# Minibinder variants against a Fido domain-containing protein

The target was a Fido domain-containing protein.

Target sequence: MRDFNYSKIKEKKWDLEILGLVAAIYKEAGKQEMYLKQRPEELEKLVEIAKIQSTEASNAIEGIVTTNSRIRQLVEEKTAPRNRDEQEIIGYRDVLNIIHESFDAIPITQNYILQLHKILYSYMENSMAGRTKNVQNYISATYPDGHSETLFTPLAPYETPEALDKICEEYNRVIGNAEIDPLIIIPVFIHDFLCIHPFNDGNGRMSRLLTTLLLHRNGFYVGKYISLEAKIEKNKDFYYASLRQAQTGWYENDEDKLPFIKYILGTILSAYRDFGERFALVEEKLSALDTVRRACLNKISRFTKQDIRELCPSLSLSSIEGALRKLVLSGELKREGKGKNTYYYRLG

Starting binder sequence: SRRERYRFMMAFYLRFLRHIGRSLVAELRKAKAEGDEEDKAETIVKLLIVIQILQEIYADLSADEGFEDLMKQTVELIEFLTQGIKDGLS

Predicted structure:
Amino acid sequence: MRDFNYSKIKEKKWDLEILGLVAAIYKEAGKQEMYLKQRPEELEKLVEIAKIQSTEASNAIEGIVTTNSRIRQLVEEKTAPRNRDEQEIIGYRDVLNIIHESFDAIPITQNYILQLHKILYSYMENSMAGRTKNVQNYISATYPDGHSETLFTPLAPYETPEALDKICEEYNRVIGNAEIDPLIIIPVFIHDFLCIHPFNDGNGRMSRLLTTLLLHRNGFYVGKYISLEAKIEKNKDFYYASLRQAQTGWYENDEDKLPFIKYILGTILSAYRDFGERFALVEEKLSALDTVRRACLNKISRFTKQDIRELCPSLSLSSIEGALRKLVLSGELKREGKGKNTYYYRLG
Amino acid sequence: SRRERYRFMMAFYLRFLRHIGRSLVAELRKAKAEGDEEDKAETIVKLLIVIQILQEIYADLSADEGFEDLMKQTVELIEFLTQGIKDGLS
């Protein structure tokens, strides 16, 4: 069995691209709590869209598909699955829901990984659901002429339970001791999981669900709002290429995981940048209200629309009128008078 | 709490940068001892980039109250890396 020692990862020489990706992700992650608190309703809409995208994309990577209208209805629990593909799709949705709602309560252990796999297959008959593989599996390519080539032979079935325990133990040890940054160790864990290939079926989908789980447990929540699985599916040739590059020398502990680490970090950063763009658009929409509110706070006594217009030279008159109306409706201001004699004062 | 989560993430990040920085200082000492001028120059560039990132972290932490301990750790690391570069050039 291959040796798993995650402390040795800190002995690798890190290039400037990795350092830049990690630094950029932390910069974006530092802003995420601000986004989450300021725009809960807008962000809730993103959660529903991203859940649909993640469920569709992760299954599509494995060739498990249905129509766009069916995906939405299935994820929203408005219909029953009609076939095996749809049963697998809603299993993924259920695991994703559990991760989003309960990631803090899911330890990184073999037992809990097996339980998630059981849930993944809960809508269909699968005697191996929640159990490690009982037959040797292979990672293969099928070419356009119809022939197949084995690209990688995973660990044998009898080695698999011990290997799963070991990667979980090593992950927990280096995270618990703060030895290795989560952004480095997460792709390392996921690649080793895929090389172990512990299930008869569902290894790819499990790896993407575990990526989400591990990120959430370490405070990186972007995948709930911007689908990481959709980004992987859009670039799946590079995804597979980076996995294969890191499989060479794996049994000898001589593999180069940097291509896969870079791929996953790039995917995370891209999602954070998309998330920031969504927040910037929402912030722009609300800046008129906040600008007018601040101007009103500077008034000691009653004031007019023209007084606010003079304090807010960058806003149109219609924006100021809309903001003042909203502040009256919210109870922050009182409006009195008629026509050109209309004035406002603060109520609080 | 939001502040506790941010503090946790920044503490991890500073540990990562400390590890990278210590590794780079050790590489610089080795390159100096071996007379490898190309590796020495390349390693100094990497150290300067880490210092720049730490300066940005310091600015971010200083924008709010309650992070004085992390700010102190950031400065101490900048000073360690700076001294490592000076020793490598002497």

All structures and binding changes described here were predicted by a computational model rather than observed in experiments.

## Mutant 1

The mutation was R to K at position 15, in the binder's first helix, where arginine lay against target A178. For binding the target, this was predicted to be detrimental, and the starting design remained the running best. The mutant could not be placed reliably on the target, so its contacts offered no explanation.

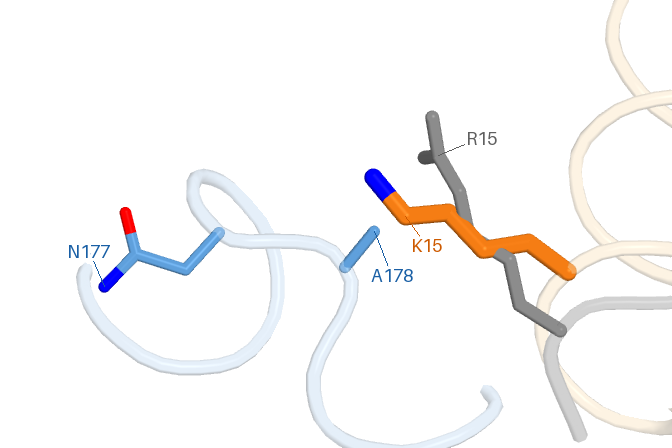
R to K at binder position 15, with the old side chain in gray, the new one in orange and target N177 and A178 in blue. These views use one predicted model apiece and draw its polar contacts as dashes; a bond that most other predictions lack is treated as absent in the text.

## Mutant 2

The same contact with target A178 was varied by changing R to F at position 15. With phenylalanine there, affinity was expected to fall, and the starting design was kept. The binding geometry was again uncertain. Neither a positive charge nor bulk alone appeared sufficient to replace this arginine.

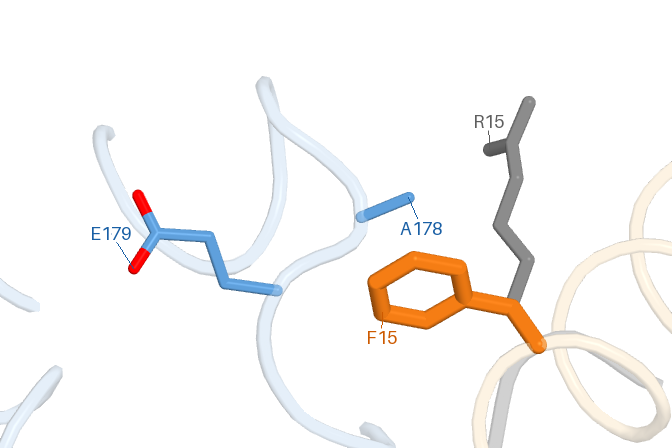
R to F at binder position 15, beside target A178 and E179.

## Mutant 3

F to K at position 12 replaced a first-helix ring that rested on target A178 and P182. The predicted effect on affinity was strongly beneficial, and this mutant became the running best.

The lysine formed a hydrogen bond to the backbone of target I175. Binder F16 gained contact with target W14 and lost V22, while binder Y13 lost target A23. Lysine probably suited this site because its flexible chain could bring a hydrogen-bond donor to a backbone carbonyl, which phenylalanine cannot do.

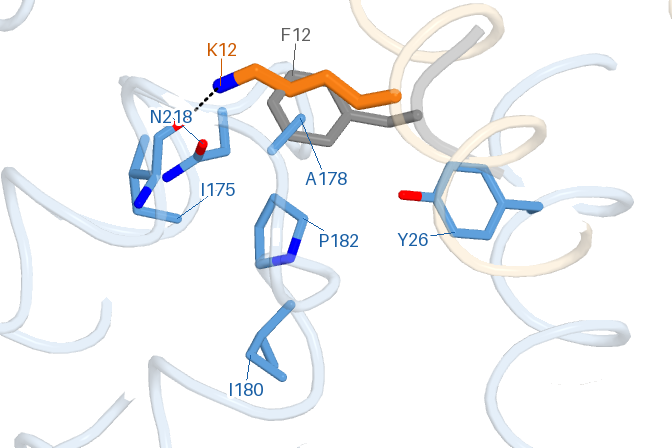
F to K at binder position 12, with target Y26, I175, A178, P182 and N218.

## Mutant 4

I to V at position 53 shortened a second-helix side chain that touched target L19 and A23. Carrying valine, the binder was greatly impaired in predicted binding relative to the running best, and the mutation was dropped.

Valine kept no stable target contact, suggesting that it was too short to reach this hydrophobic patch. Binder F16 also lost target W14. A new salt bridge from binder R5 to target E33 and renewed contact between binder Y13 and target A23 apparently did not compensate.

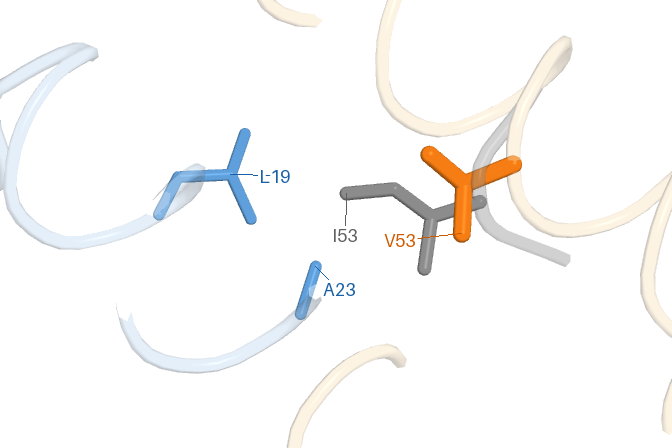
I to V at binder position 53, beside target L19 and A23.

## Mutant 5

This mutant combined R to W at position 15 with F to P at position 16. The arginine had contacted target A178, and the phenylalanine target W14 and D181. In terms of modelled binding, the pair was highly detrimental and was discarded.

No dependable arrangement of the complex emerged. Proline lacks a backbone amide hydrogen and may have disrupted the first helix, although its effect was not separated from that of tryptophan.

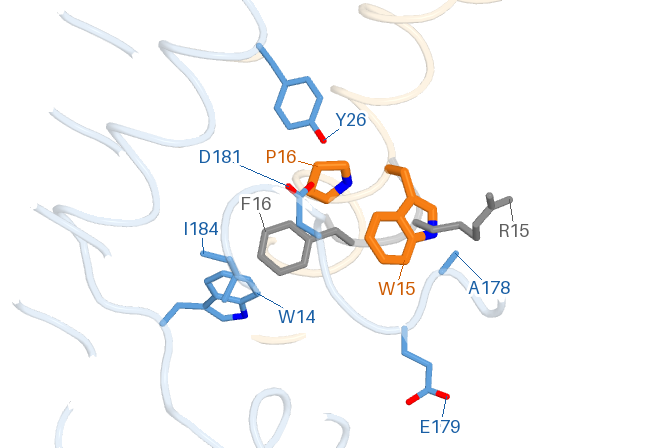
R to W at binder position 15 and F to P at position 16, with target W14, A178, E179 and D181.

## Mutant 6

M to W at position 9 accompanied Y to I at position 13, both in the first helix. Methionine had touched target Y26, G219 and F220, and tyrosine target V22 and Y26. With both mutations, computed affinity fell sharply, and the running best stood.

The model did not settle on a binding mode. Tryptophan may have crowded its site, or isoleucine may have poorly replaced the aromatic packing.

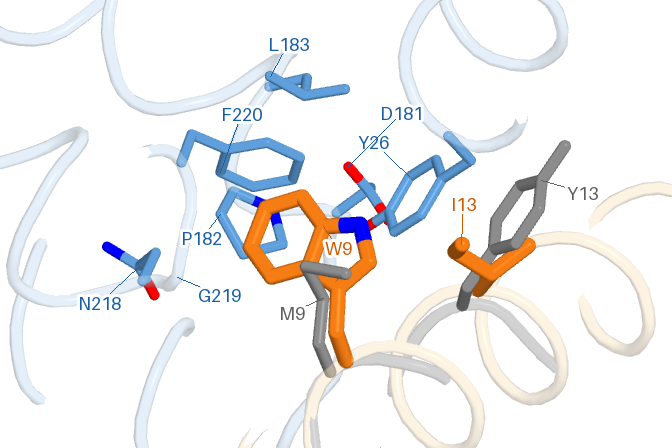
M to W at binder position 9 and Y to I at position 13, overlaid on the earlier design's pose, with target Y26, G219 and F220.

## Mutant 7

Four mutations were combined: K to R at position 12, F to L at position 16, L to F at position 17 and V to E at position 50. Binder K12 had bonded to the backbone of target I175, binder F16 had contacted target W14 and D181, and the other two had only grazed target L19. The expected effect on affinity was severely detrimental, and none was retained.

The complex was too uncertain to interpret. Losing the ring at position 16 or placing a charge near a hydrophobic surface could have contributed, but no single cause was isolated.

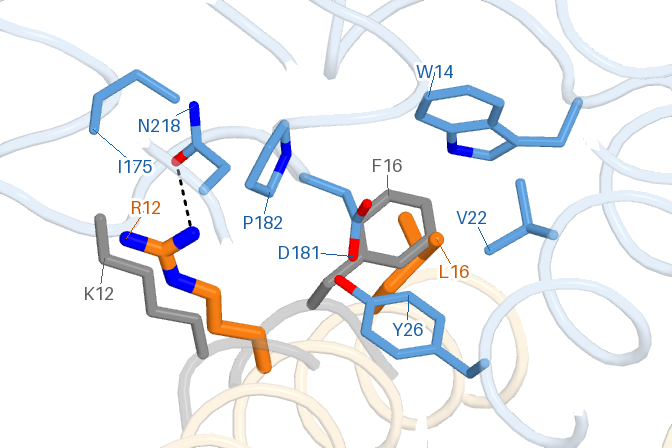
K to R at binder position 12 and F to L at position 16, with target W14, I175, D181 and P182.

## Mutant 8

M to L at position 9 was paired with I to F at position 53. Methionine had lain against target Y26, G219 and F220, and isoleucine against target L19 and A23. Carrying both, the binder was improved in predicted binding and became the running best.

Leucine contacted target A29, G219 and F220, while phenylalanine kept target L19 and A23. Binder R5 exchanged its hydrogen bond to target Y221 for a salt bridge with E33, and binder K12 reached target Y26. Binder Y13 lost target V22, and binder H19 lost its hydrogen bond to target K10. Better hydrophobic fit was a plausible reason, though neither mutation could be credited alone.

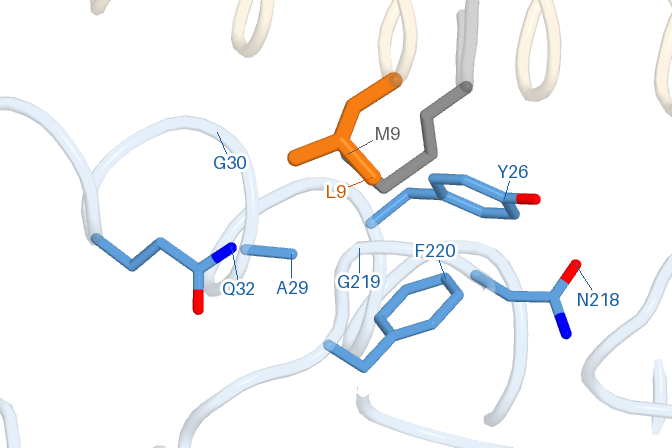
M to L at binder position 9, with target Y26, A29, G219 and F220.

## Mutant 9

I to A at position 20 trimmed a first-helix residue that leaned on target W14. As far as binding went, the mutation was predicted to be beneficial, and it joined the running best.

Alanine still touched target W14, and binder L24 now reached that ring too, although binder F53 lost target L19. The smaller side chain probably let the helix settle more closely against the tryptophan.

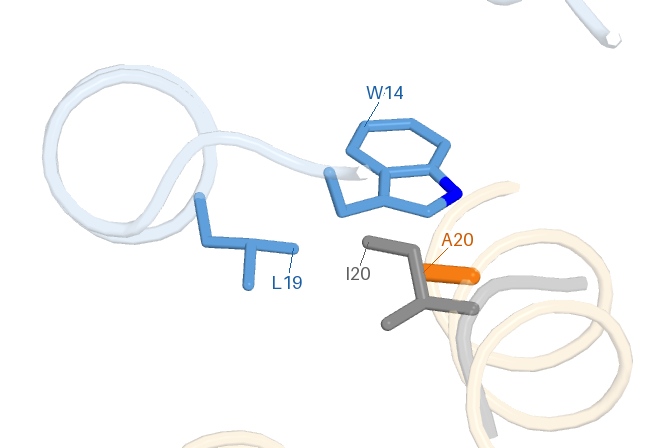
I to A at binder position 20, beside target W14 and L19.

## Mutant 10

R to W at position 2 altered the start of the first helix, where arginine contacted target E33 and K37. With tryptophan there, affinity was expected to hold roughly steady, and the running best was kept. The ring lay against target M34 and K37, apparently trading one peripheral contact for another of similar value.

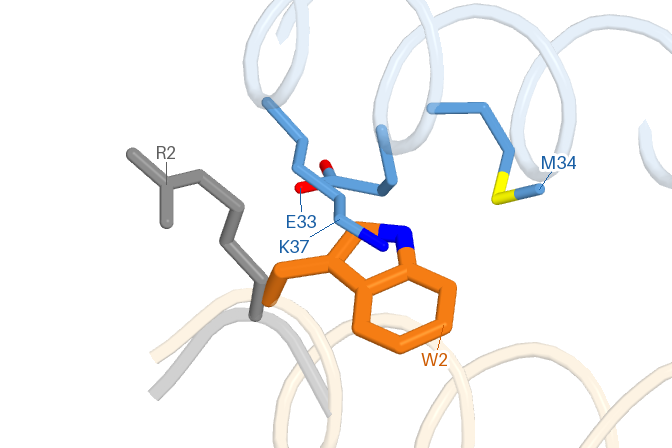
R to W at binder position 2, with target E33, M34 and K37.

## Mutant 11

This mutant carried R to S at position 2 and L to M at position 9. Arginine had touched target E33 and K37, and leucine target A29, G219 and F220. No appreciable effect on affinity was predicted, and the pair was not adopted.

Serine retained only target E33, whereas methionine added target Y26 and G30 to leucine's contacts. Binder F16 gained target Y26, and binder K12 lost target P182. These gains and losses may have balanced.

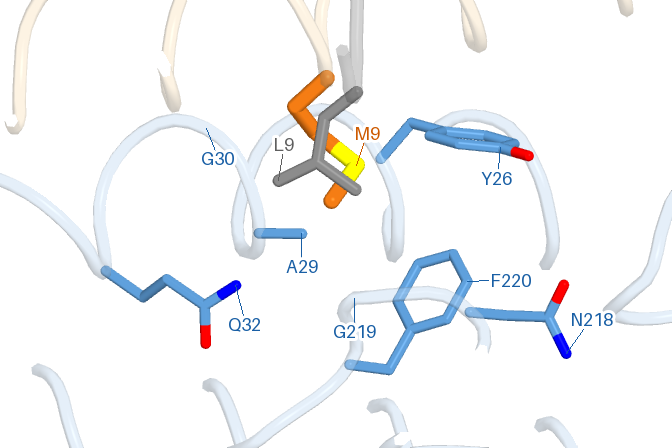
L to M at binder position 9, with target Y26, A29, G30, G219 and F220.

## Mutant 12

The mutations were R to S at position 2, R to Y at position 5, L to V at position 9 and D to R at position 64. Binder R2 had contacted target E33 and K37, while binder R5 had touched target Y221 and formed a salt bridge with E33. Binder L9 had met target A29, G219 and F220, and binder D64, in a loop, had no lasting target partner. Carrying all four, the binder was improved in modelled binding and replaced the running best.

Target E33 now accepted a hydrogen bond from binder S2 and formed a salt bridge with binder R64. The tyrosine rested on target Y221 and hydrogen-bonded to the backbone of G219, while valine touched only target A29. Binder F16 again gained target Y26, and binder K12 lost target P182. Moving the salt bridge to the loop may have freed position 5 for an aromatic residue, but individual contributions were unresolved.

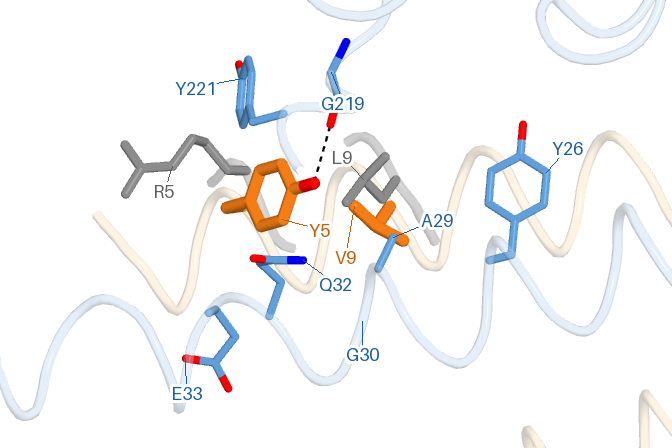
R to Y at binder position 5 and L to V at position 9, with target A29, E33, G219 and Y221.

## Mutant 13

F to R at position 8 replaced a first-helix ring that only brushed target N218 and G219. For predicted binding, the mutation was essentially neutral, and it was not carried forward.

Arginine found no consistent target partner, suggesting that this position contributed little directly. Elsewhere, binder Y5 added packing against target G219, and binder E27 formed a salt bridge with target K13.

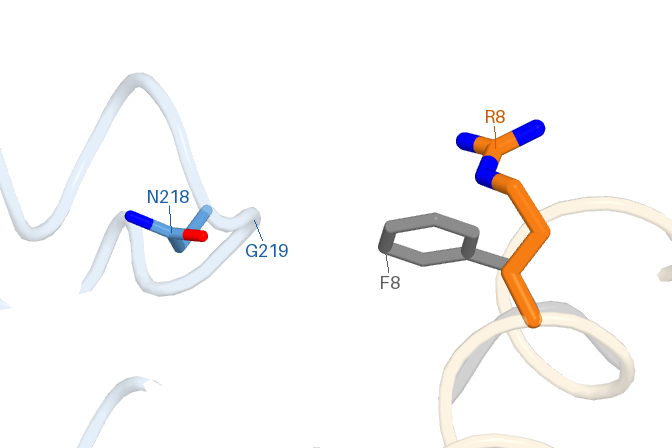
F to R at binder position 8, beside target N218 and G219.

## Mutant 14

This mutant combined F to Y at position 8, V to R at position 9, A to V at position 20 and E to K at position 56. The old residues had, respectively, skimmed target N218 and G219, touched target A29, contacted target W14 and formed a salt bridge with target K27. With these mutations, affinity was predicted to fall steeply, and the running best stood.

No trustworthy placement was obtained. Lysine may have repelled target K27, or arginine may have fitted poorly against target A29, but the causes could not be separated.

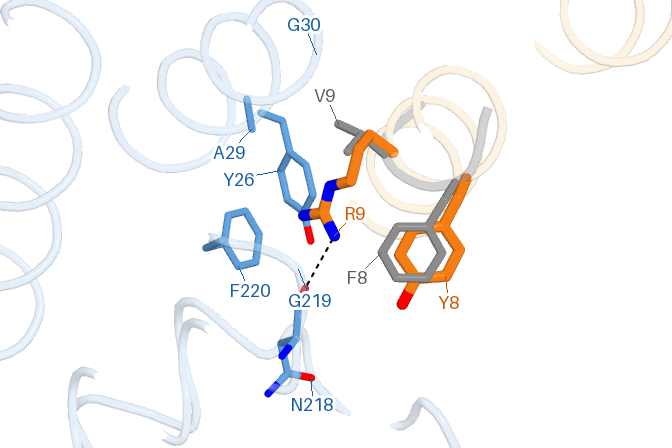
F to Y at binder position 8 and V to R at position 9, with target Y26, A29, N218 and G219.

## Mutant 15

A to E at position 20 was combined with I to W at position 49. Alanine had contacted target W14, and the second-helix isoleucine target L16. The computed effect on affinity was detrimental, and neither mutation was kept.

Glutamate touched target L19 instead of W14, while tryptophan stayed on target L16. Binder F16 and L24 both lost target W14, and F16 also lost target Y26. Binder S2 gained target K37, and binder E27 formed a salt bridge with target K13. Disrupted packing around target W14 was the likely cost, though either mutation could have caused it.

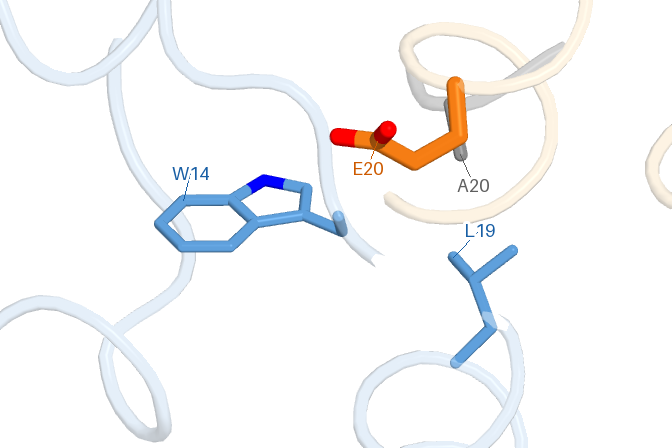
A to E at binder position 20, beside target W14 and L19.

## Final design and interface preferences

Mutant 12 was the best overall, incorporating mutants 3, 8 and 9, with position 9 subsequently changed to valine. Its interface was modelled with confidence, and its predicted binding was far better than that of the starting design.

Final binder sequence: SSREYYRFVMAKYLRFLRHAGRSLVAELRKAKAEGDEEDKAETIVKLLIVIQFLQEIYADLSAREGFEDLMKQTVELIEFLTQGIKDGLS

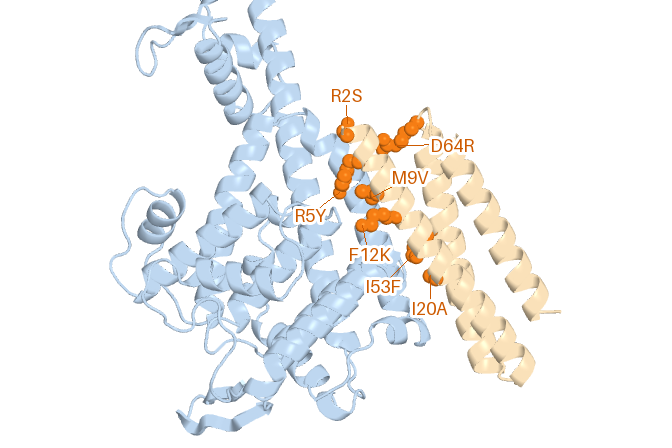
The final complex, with the target in pale blue, the binder in pale orange and side chains that differ from the start as orange spheres.

The predictions favored a hydrophobic center, with aromatic binder Y13 and F16 against target Y26, and binder F16, a small A20 and L24 around target W14. Position 53 appeared to need enough length to reach target A23, as isoleucine and phenylalanine did. Position 9 accommodated methionine, leucine or valine.

Around this center, they favored hydrogen-bond donors facing the target backbone: binder K12, which in the final complex bonded to target N218, and binder Y5, which bonded to target G219. The favored design also kept binder R15 against target A178, paired binder S2 and R64 with target E33, and paired binder E56 with target K27.

The predictions argued against lysine or phenylalanine at binder position 15 and valine at 53. Less certainly, because these mutations came in combinations, they disfavored tryptophan or arginine at position 9, loss of the rings at 13 and 16, glutamate at 20 and charge reversal at 56.